The target is an HTH hxlR-type domain-containing protein from Bacillaceae.

Target sequence: MDQKKICPRFEKALKILNHRWNTLLIFQLLDGPQRYSVIKNQLNISSRVLTERLKELETEEIVLRTVIPSTPVVIEYELTEKGYALAPVLKAIEQWSSEWVAITEK

Starting nanobody, with residues numbered sequentially along the chain: EVQLVESGGGLVQAGESLRLSCAASGSLSDFNVMGWYRQPPGKQREGVAAIIYSGIASYAESVKGRFAISKANAKNTVYLQMNSLRPEDTAVYYCKVAKRLDEYWGQGTQVTVSS

The predicted pose of the binder on its target:
């Protein structure tokens, strides 16, 4: 009996979603375009990690960086269509977690 | 609740054009992504075109160069301009908009392209 193999596309998708900050960034950006400082403050994430995660998500074409010509210039991050296509996945995670995950308060 | 009403479908000959409209209840500025999907006879629904909040559009490979998506925020309407139509474009066309984790779909409009 051949052992089942995980589809390479599924494994690659899992590598993206298994990184805590990648998924949280995608979830944050479901609200629409946001400036770097807004994302950083909302997630309470270090600048080094945020920059690294945004670059990876840009490389994966999940996030795009937009320069808005204003005074001063504004830079925003926004989900692409590929990024927004993850909304149903995140909805399922949210629903499952609300039923099955207990929070240990401190 | 968001209501979407598609219009502009019909029967056309190959090579002709159609423009689909999707009128939304409420403001289009409330949605982060809007798009058109189609379901050919006996097949699964497939993505055709989408436009994100910033106005950047994306297209299925089979329609690139022939179809154009646009939006008019003042009219709360999303459009799909379909040029150089082919018989394989025959399908029910659906409008979709999304905000955060919620999606809203229209009831669909039939497009039939005869050879």
């Amino acid at each position: 009996m051949d052992q089942k193999k995980i589809c390479p596309r599924f494994e690659k998708a899992l590598k993206i979603l298994n990184h805590r900050w990648n998924t949280l960034l995608i979830f944050q950006l479901l609200d629409g375009p946001q400036r770097y400082s807004v994302i950083k403050n909302q997630l309470n994430i270090s600048s080094r990690v945020l920059t690294e995660r945004l670059k990876e998500l840009e490389t994966e074409e999940i996030v795009l960086r937009t320069v808005i010509p204003s005074t001063p210039v504004v830079i925003e991050y926004e989900l692409t269509e590929k990024g927004y296509a993850l909304a149903p996945v995140l909805k399922a995670i949210e629903q499952w977690s609300s039923e099955w995950v207990a929070i240990t308060e401190k | 609740e968001v209501q979407l009403v598609e219009s502009g479908g019909g029967l056309v000959q190959a090579g002709e054009s159609l423009r689909l409209s999707c009128a939304a209840s409420g403001s289009l500025s409330d949605f982060n992504v809007m798009g058109w999907y189609r379901q050919p006879p006996g097949k699964q629904r497939e993505g055709v075109a989408a436009i994100i909040y910033s106005g950047i559009a994306s297209y299925a490979e089979s329609v690139k160069g022939r179809f154009a998506i646009s939006k008019a925020n003042a009219k709360n309407t999303v459009y799909l301009q379909m040029n150089s139509l082919r018989p394989e474009d025959t399908a029910v066309y659906y409008c979709k908009v999304a905000k955060r984790l919620d999606e809203y779909w229209g009831q669909g409009t039939q497009v039939t392209v005869s050879s």

All structures and effects described here were predicted, and none rests on a measurement.

## Candidate 1: Y53V/R100Y

Y53V/R100Y ranked far worse than the starting nanobody, which remained the template, the best design so far. In CDR2, Y53 had rested against target P33 and made a backbone hydrogen bond to target E78. In CDR3, R100 had lain against target L30 and formed a salt bridge with target D31. The candidate could not be placed reliably, and either mutation could have been responsible.

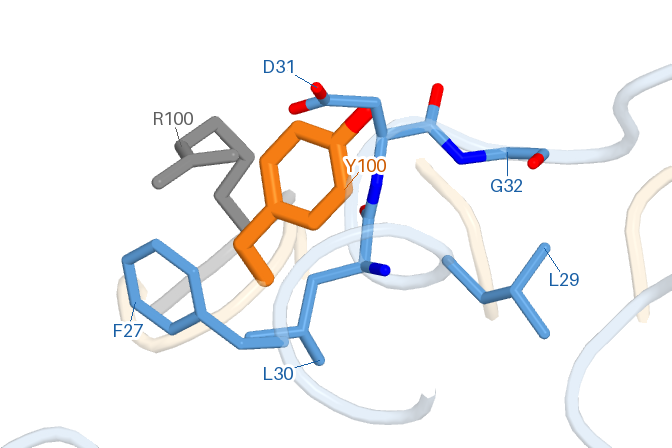
R100Y laid onto the template's pose near target F27, L30 and D31, with the old side chain gray, the new one orange and target residues blue. Throughout, dashed lines are the polar contacts of just the one model drawn; a bond that most other predictions lack is treated as absent in the text.

## Candidate 2: R100D

The calculation strongly disfavored R100D, and the mutation was dropped. No dependable pose emerged. Aspartate is short and negative, so it probably replaced the arginine's attraction to target D31 with repulsion, while offering little surface to target L30.

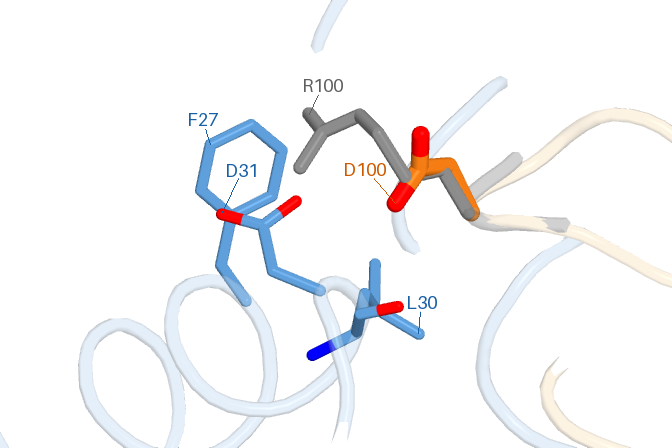
R100D laid onto the template's pose beside target F27, L30 and D31.

## Candidate 3: S58T/E103L

S58T/E103L was predicted to impair binding severely and was not kept. S58 in CDR2 had hydrogen-bonded to target E81, whereas E103 in CDR3 had no consistent partner on the target. The binding mode became uncertain, which the earlier contacts did not explain, since threonine retains a hydroxyl.

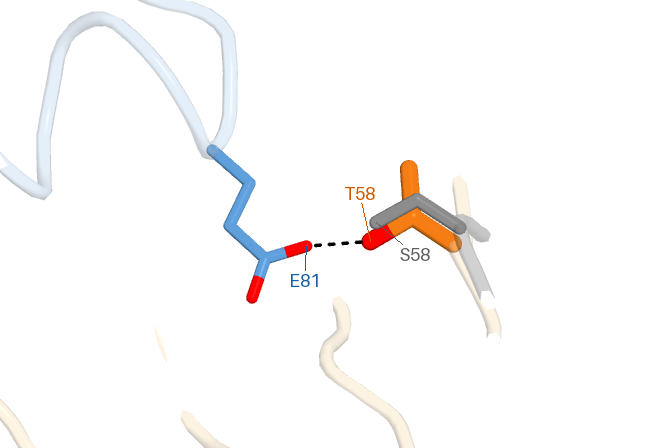
S58T beside target E81.

## Candidate 4: N32V/L101F

N32V/L101F ranked about level with the template, which stayed in place. In CDR1, V32 preserved the asparagine's contact with target Y84 and added target G32. In CDR3, F101 covered the same target residues as leucine (L30, A87, L90 and K91) and also reached F27.

Target Y84 gained a contact with binder A98 and hydrogen bonds from the backbone of binder K99 and R100, but lost touch with binder I52. The salt bridge from binder D102 to target K91 also disappeared, so gains and losses may have cancelled.

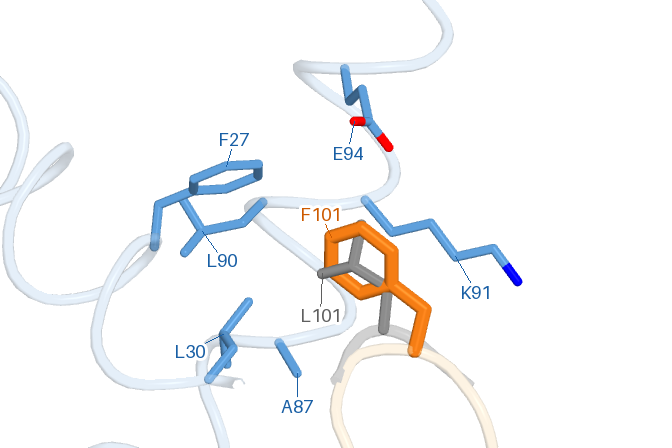
L101F among target F27, L30, A87, L90 and K91.

## Candidate 5: S58T

On its own, S58T was computed to be essentially neutral and was not adopted. Threonine maintained the hydrogen bond to target E81, though not the serine's close packing against it. This suggested that the setback in candidate 3 came from E103L or from the combination.

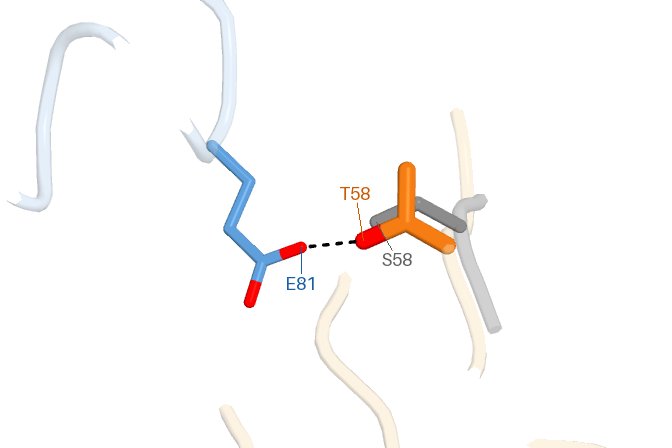
S58T next to target E81.

## Candidate 6: L101I/D102S

L101I/D102S ranked worse, leaving the template unchanged. Binder L101 had sat among target L30, A87, L90 and K91, with its neighbor D102 pairing with the charge of K91. The candidate's position on the target was unresolved. Serine cannot form that salt bridge, and isoleucine, which branches nearer the backbone, may have fitted less well, but the effects could not be separated.

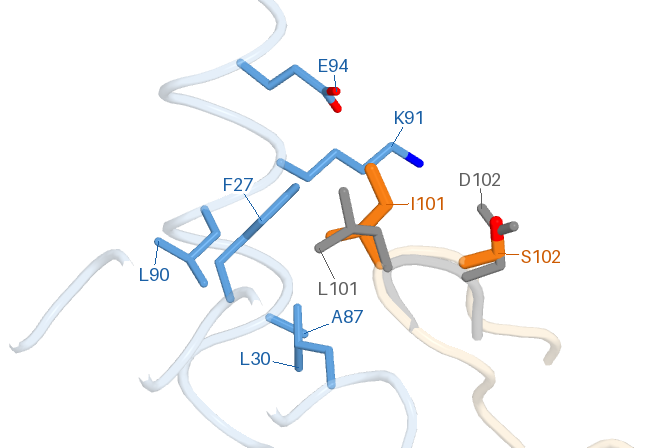
L101I/D102S near target L30, A87, L90 and K91.

## Candidate 7: S54A/L101I

S54A/L101I was computed to be highly unfavorable and was discarded. S54 in CDR2 had hydrogen-bonded to target E78 through both backbone and side chain, and alanine lacks the hydroxyl needed for the latter. With no trustworthy pose, it was unclear whether this loss or the reshaped side chain at binder position 101 mattered more.

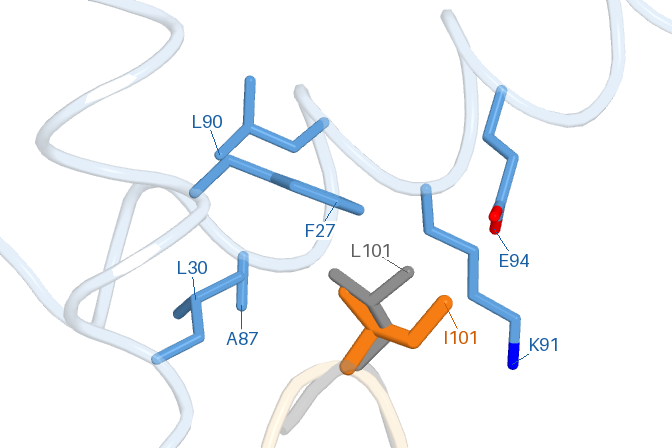
L101I near target L30, A87, L90 and K91.

## Candidate 8: S58Y

S58Y was predicted to improve binding, and this candidate became the template. The serine's hydrogen bond to target E81 gave way to a tyrosine lying against both E81 and target T80. The broad ring probably buried enough additional surface to outweigh the lost bond.

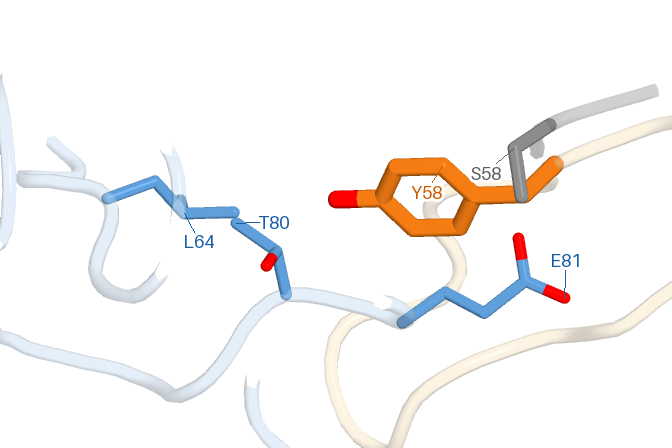
S58Y with target L64, T80 and E81.

## Candidate 9: R100L

R100L ranked far below the new template and was set aside. Arginine had touched target F27, L30 and D31, forming a salt bridge with the last. Leucine still reached L30 and D31 but lost F27 and the charge pairing. Together with R100D, this pointed to a need for a long, positive side chain.

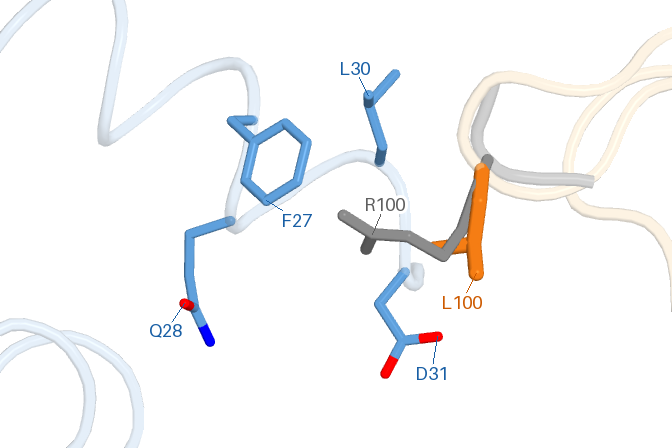
R100L beside target F27, L30 and D31.

## Candidate 10: Y58I

Y58I was heavily disfavored by the calculation, so tyrosine was retained. The ring had covered target T80 and E81, and without it no convincing pose was found. Isoleucine has neither a flat aromatic face nor the hydroxyl of serine and threonine, which may have left it with no good way to engage E81.

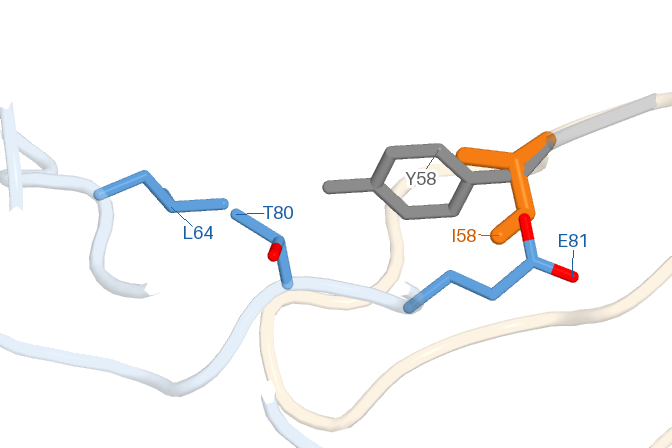
Y58I laid onto the template's pose near target L64, T80 and E81.

## Candidate 11: A50V/L101Q

For A50V/L101Q, predicted binding was much poorer, and neither mutation was kept. A50 in CDR2 had sat against target E81, while binder L101 in this template touched target F27, L30, A87, L90, K91 and E94. The complex was poorly defined. Valine might have crowded E81, or polar glutamine might have been ill suited to the largely nonpolar patch.

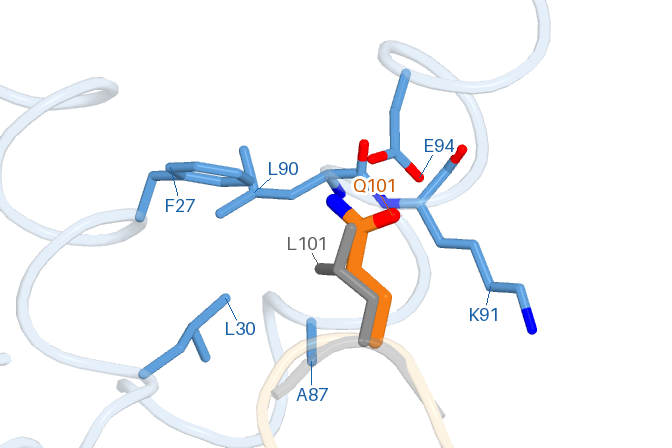
L101Q laid onto the template's pose among target F27, L30, A87 and L90.

## Candidate 12: N32Y/I52F

N32Y/I52F ranked much worse, and the template stood. Binder N32 had hydrogen-bonded to the backbone of target D31 and touched target Y84, while I52 in CDR2 had nestled against target E78 and Y84. The candidate had no reliable placement, perhaps because there was too little room for one or both rings around Y84.

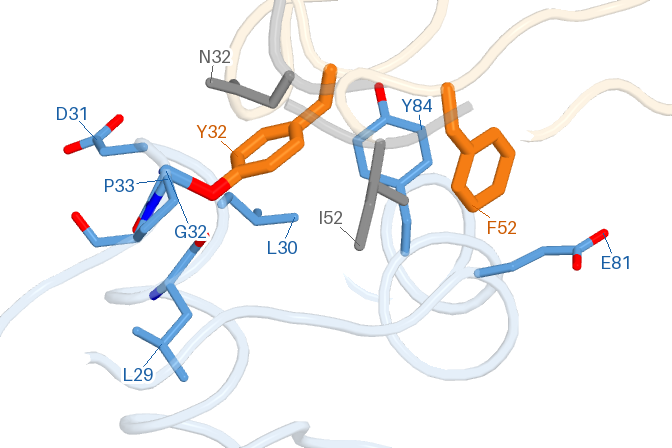
N32Y/I52F near target D31, G32, E81 and Y84.

## Candidate 13: A50E/L101I

The calculation found A50E/L101I very unfavorable, and the pair was dropped. Its pose was uncertain. Glutamate put a negative charge where binder A50 had touched target E81, making repulsion plausible. L101I had now appeared in several poorly ranked candidates, but never alone, so its share remained unknown.

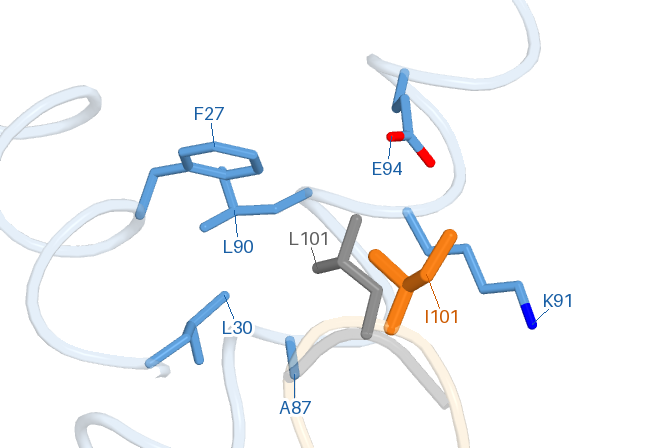
L101I laid onto the template's pose near target L30, A87, L90 and K91.

## Candidate 14: L101Y

L101Y made little difference to predicted binding and was not carried forward. Tyrosine held on to target L30, A87, L90 and K91 and hydrogen-bonded to target E94, but no longer touched F27.

Elsewhere in the binder, I52 traded target Y84 for T80, while A98 and the K99 backbone engaged Y84. Y53 lost its backbone bond to target E78, and D102 its salt bridge to target K91. As with phenylalanine, the ring seemed to fit at the cost of other contacts.

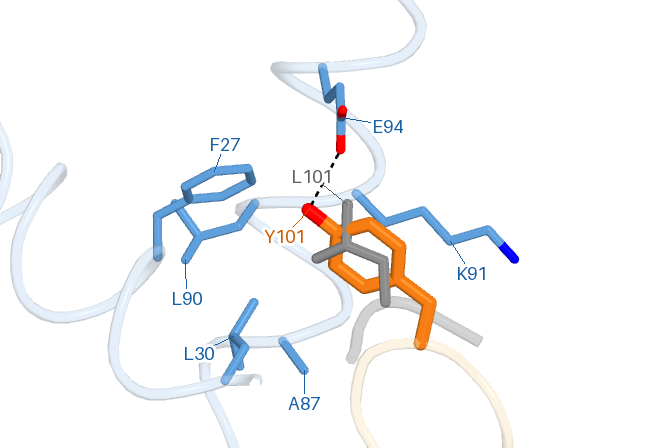
L101Y among target L30, A87, L90, K91 and E94.

## Candidate 15: A50D/Y58S

A50D/Y58S was predicted to impair binding sharply, so the template was unchanged. No clear binding mode emerged. Returning binder position 58 to serine gave up the favored ring over target T80 and E81. Aspartate at position 50 may have added repulsion from E81, although it was not tested separately.

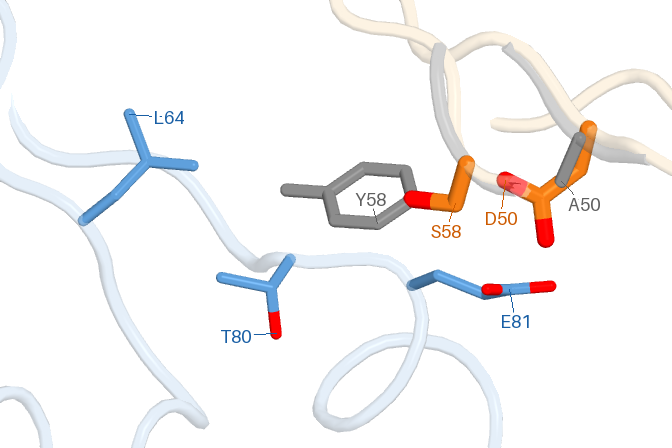
A50D/Y58S laid onto the template's pose near target L64, T80 and E81.

## Candidate 16: V33F/A98L

The calculation favored V33F/A98L, and both mutations entered the template. In CDR1, V33 had touched only target Y84, whereas phenylalanine also reached target E81. In CDR3, A98 had made no lasting contact, but leucine settled against target Y84 and A87.

Binder N32 gained a contact with target G32 and a hydrogen bond to the backbone of target L30. Binder R100 bonded to the backbone of target F27 while losing contact with L30. Fuller nonpolar packing around Y84 probably helped, though neither mutation could be credited alone.

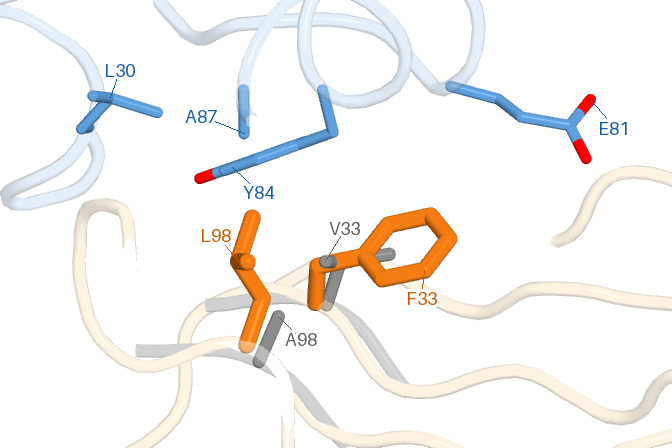
V33F/A98L with target L30, E81, Y84 and A87.

## Candidate 17: Y58G

Y58G ranked far worse than the updated template and was discarded. Where tyrosine had covered target T80 and E81, glycine only grazed E81. Binder I52 picked up T80, but binder I56 lost its contact with target L64. Removing the side chain apparently left this edge of CDR2 poorly supported.

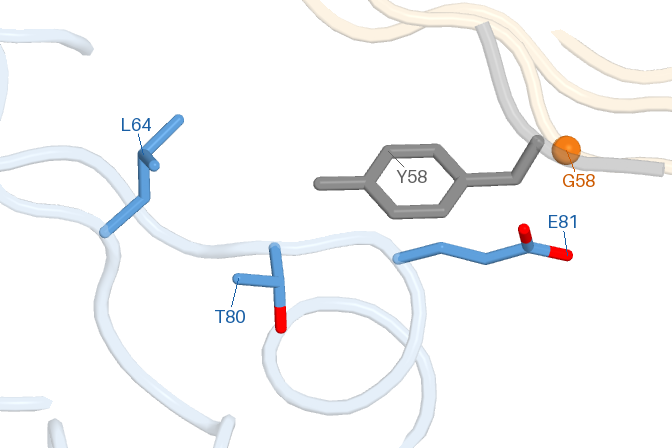
Y58G near target L64, T80 and E81.

## Candidate 18: D30K/A50S

D30K/A50S was computed to be favorable, and both mutations were kept. Binder position 30 in CDR1 had no persistent target contact as either aspartate or lysine. At binder position 50, the alanine's simple contact with target E81 became a hydrogen bond from serine. That bond was a plausible source of the gain, but a longer-range effect of the charge reversal could not be excluded.

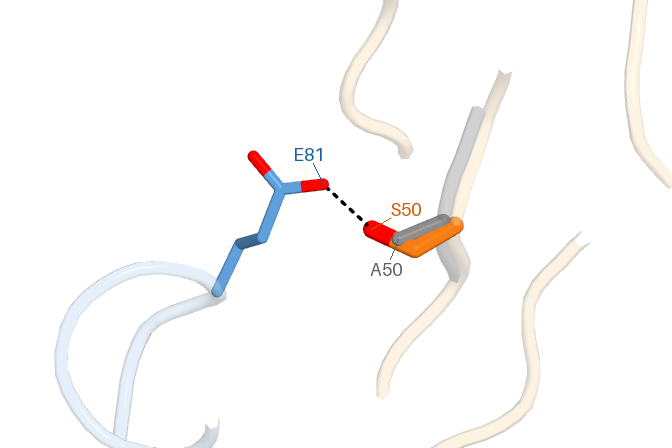
A50S beside target E81.

## Resulting design

Candidate 18 was the best overall, carrying D30K/V33F/A50S/S58Y/A98L. It ranked far better than the starting nanobody, and its interface was predicted with confidence.

Final sequence: EVQLVESGGGLVQAGESLRLSCAASGSLSKFNFMGWYRQPPGKQREGVASIIYSGIAYYAESVKGRFAISKANAKNTVYLQMNSLRPEDTAVYYCKVLKRLDEYWGQGTQVTVSS

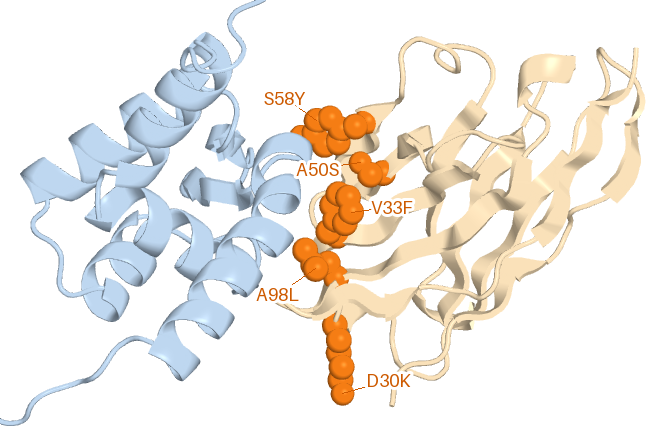
The final complex, with the target pale blue, the binder pale orange and side chains that differ from the start as orange spheres.

## What the predictions favored

Around target T80, E81 and Y84, the predictions favored added packing and neutral polar groups. Tyrosine was the best residue tried at binder position 58, ahead of serine and threonine, while isoleucine and glycine were strongly disfavored. F33 and L98 were favored as a pair against Y84. S50, introduced with K30, supplied a small hydrogen-bond donor for E81.

In CDR3, the predictions favored arginine at position 100, whose length and positive charge suited target F27 and D31, over aspartate or leucine. L101 filled the mostly nonpolar patch of target F27, L30, A87 and L90, where aromatic replacements brought no net gain. The best design also kept binder D102 paired with target K91, binder N32 bonded to the target backbone, and the CDR2 residues I52, Y53, S54 and I56 against target Y84, P33, E78 and L64.

Other changes to avoid were less certain because they were tried only in pairs: valine or an acid at binder position 50, isoleucine or glutamine at 101, rings at both 32 and 52, and Y53V, S54A, D102S or E103L.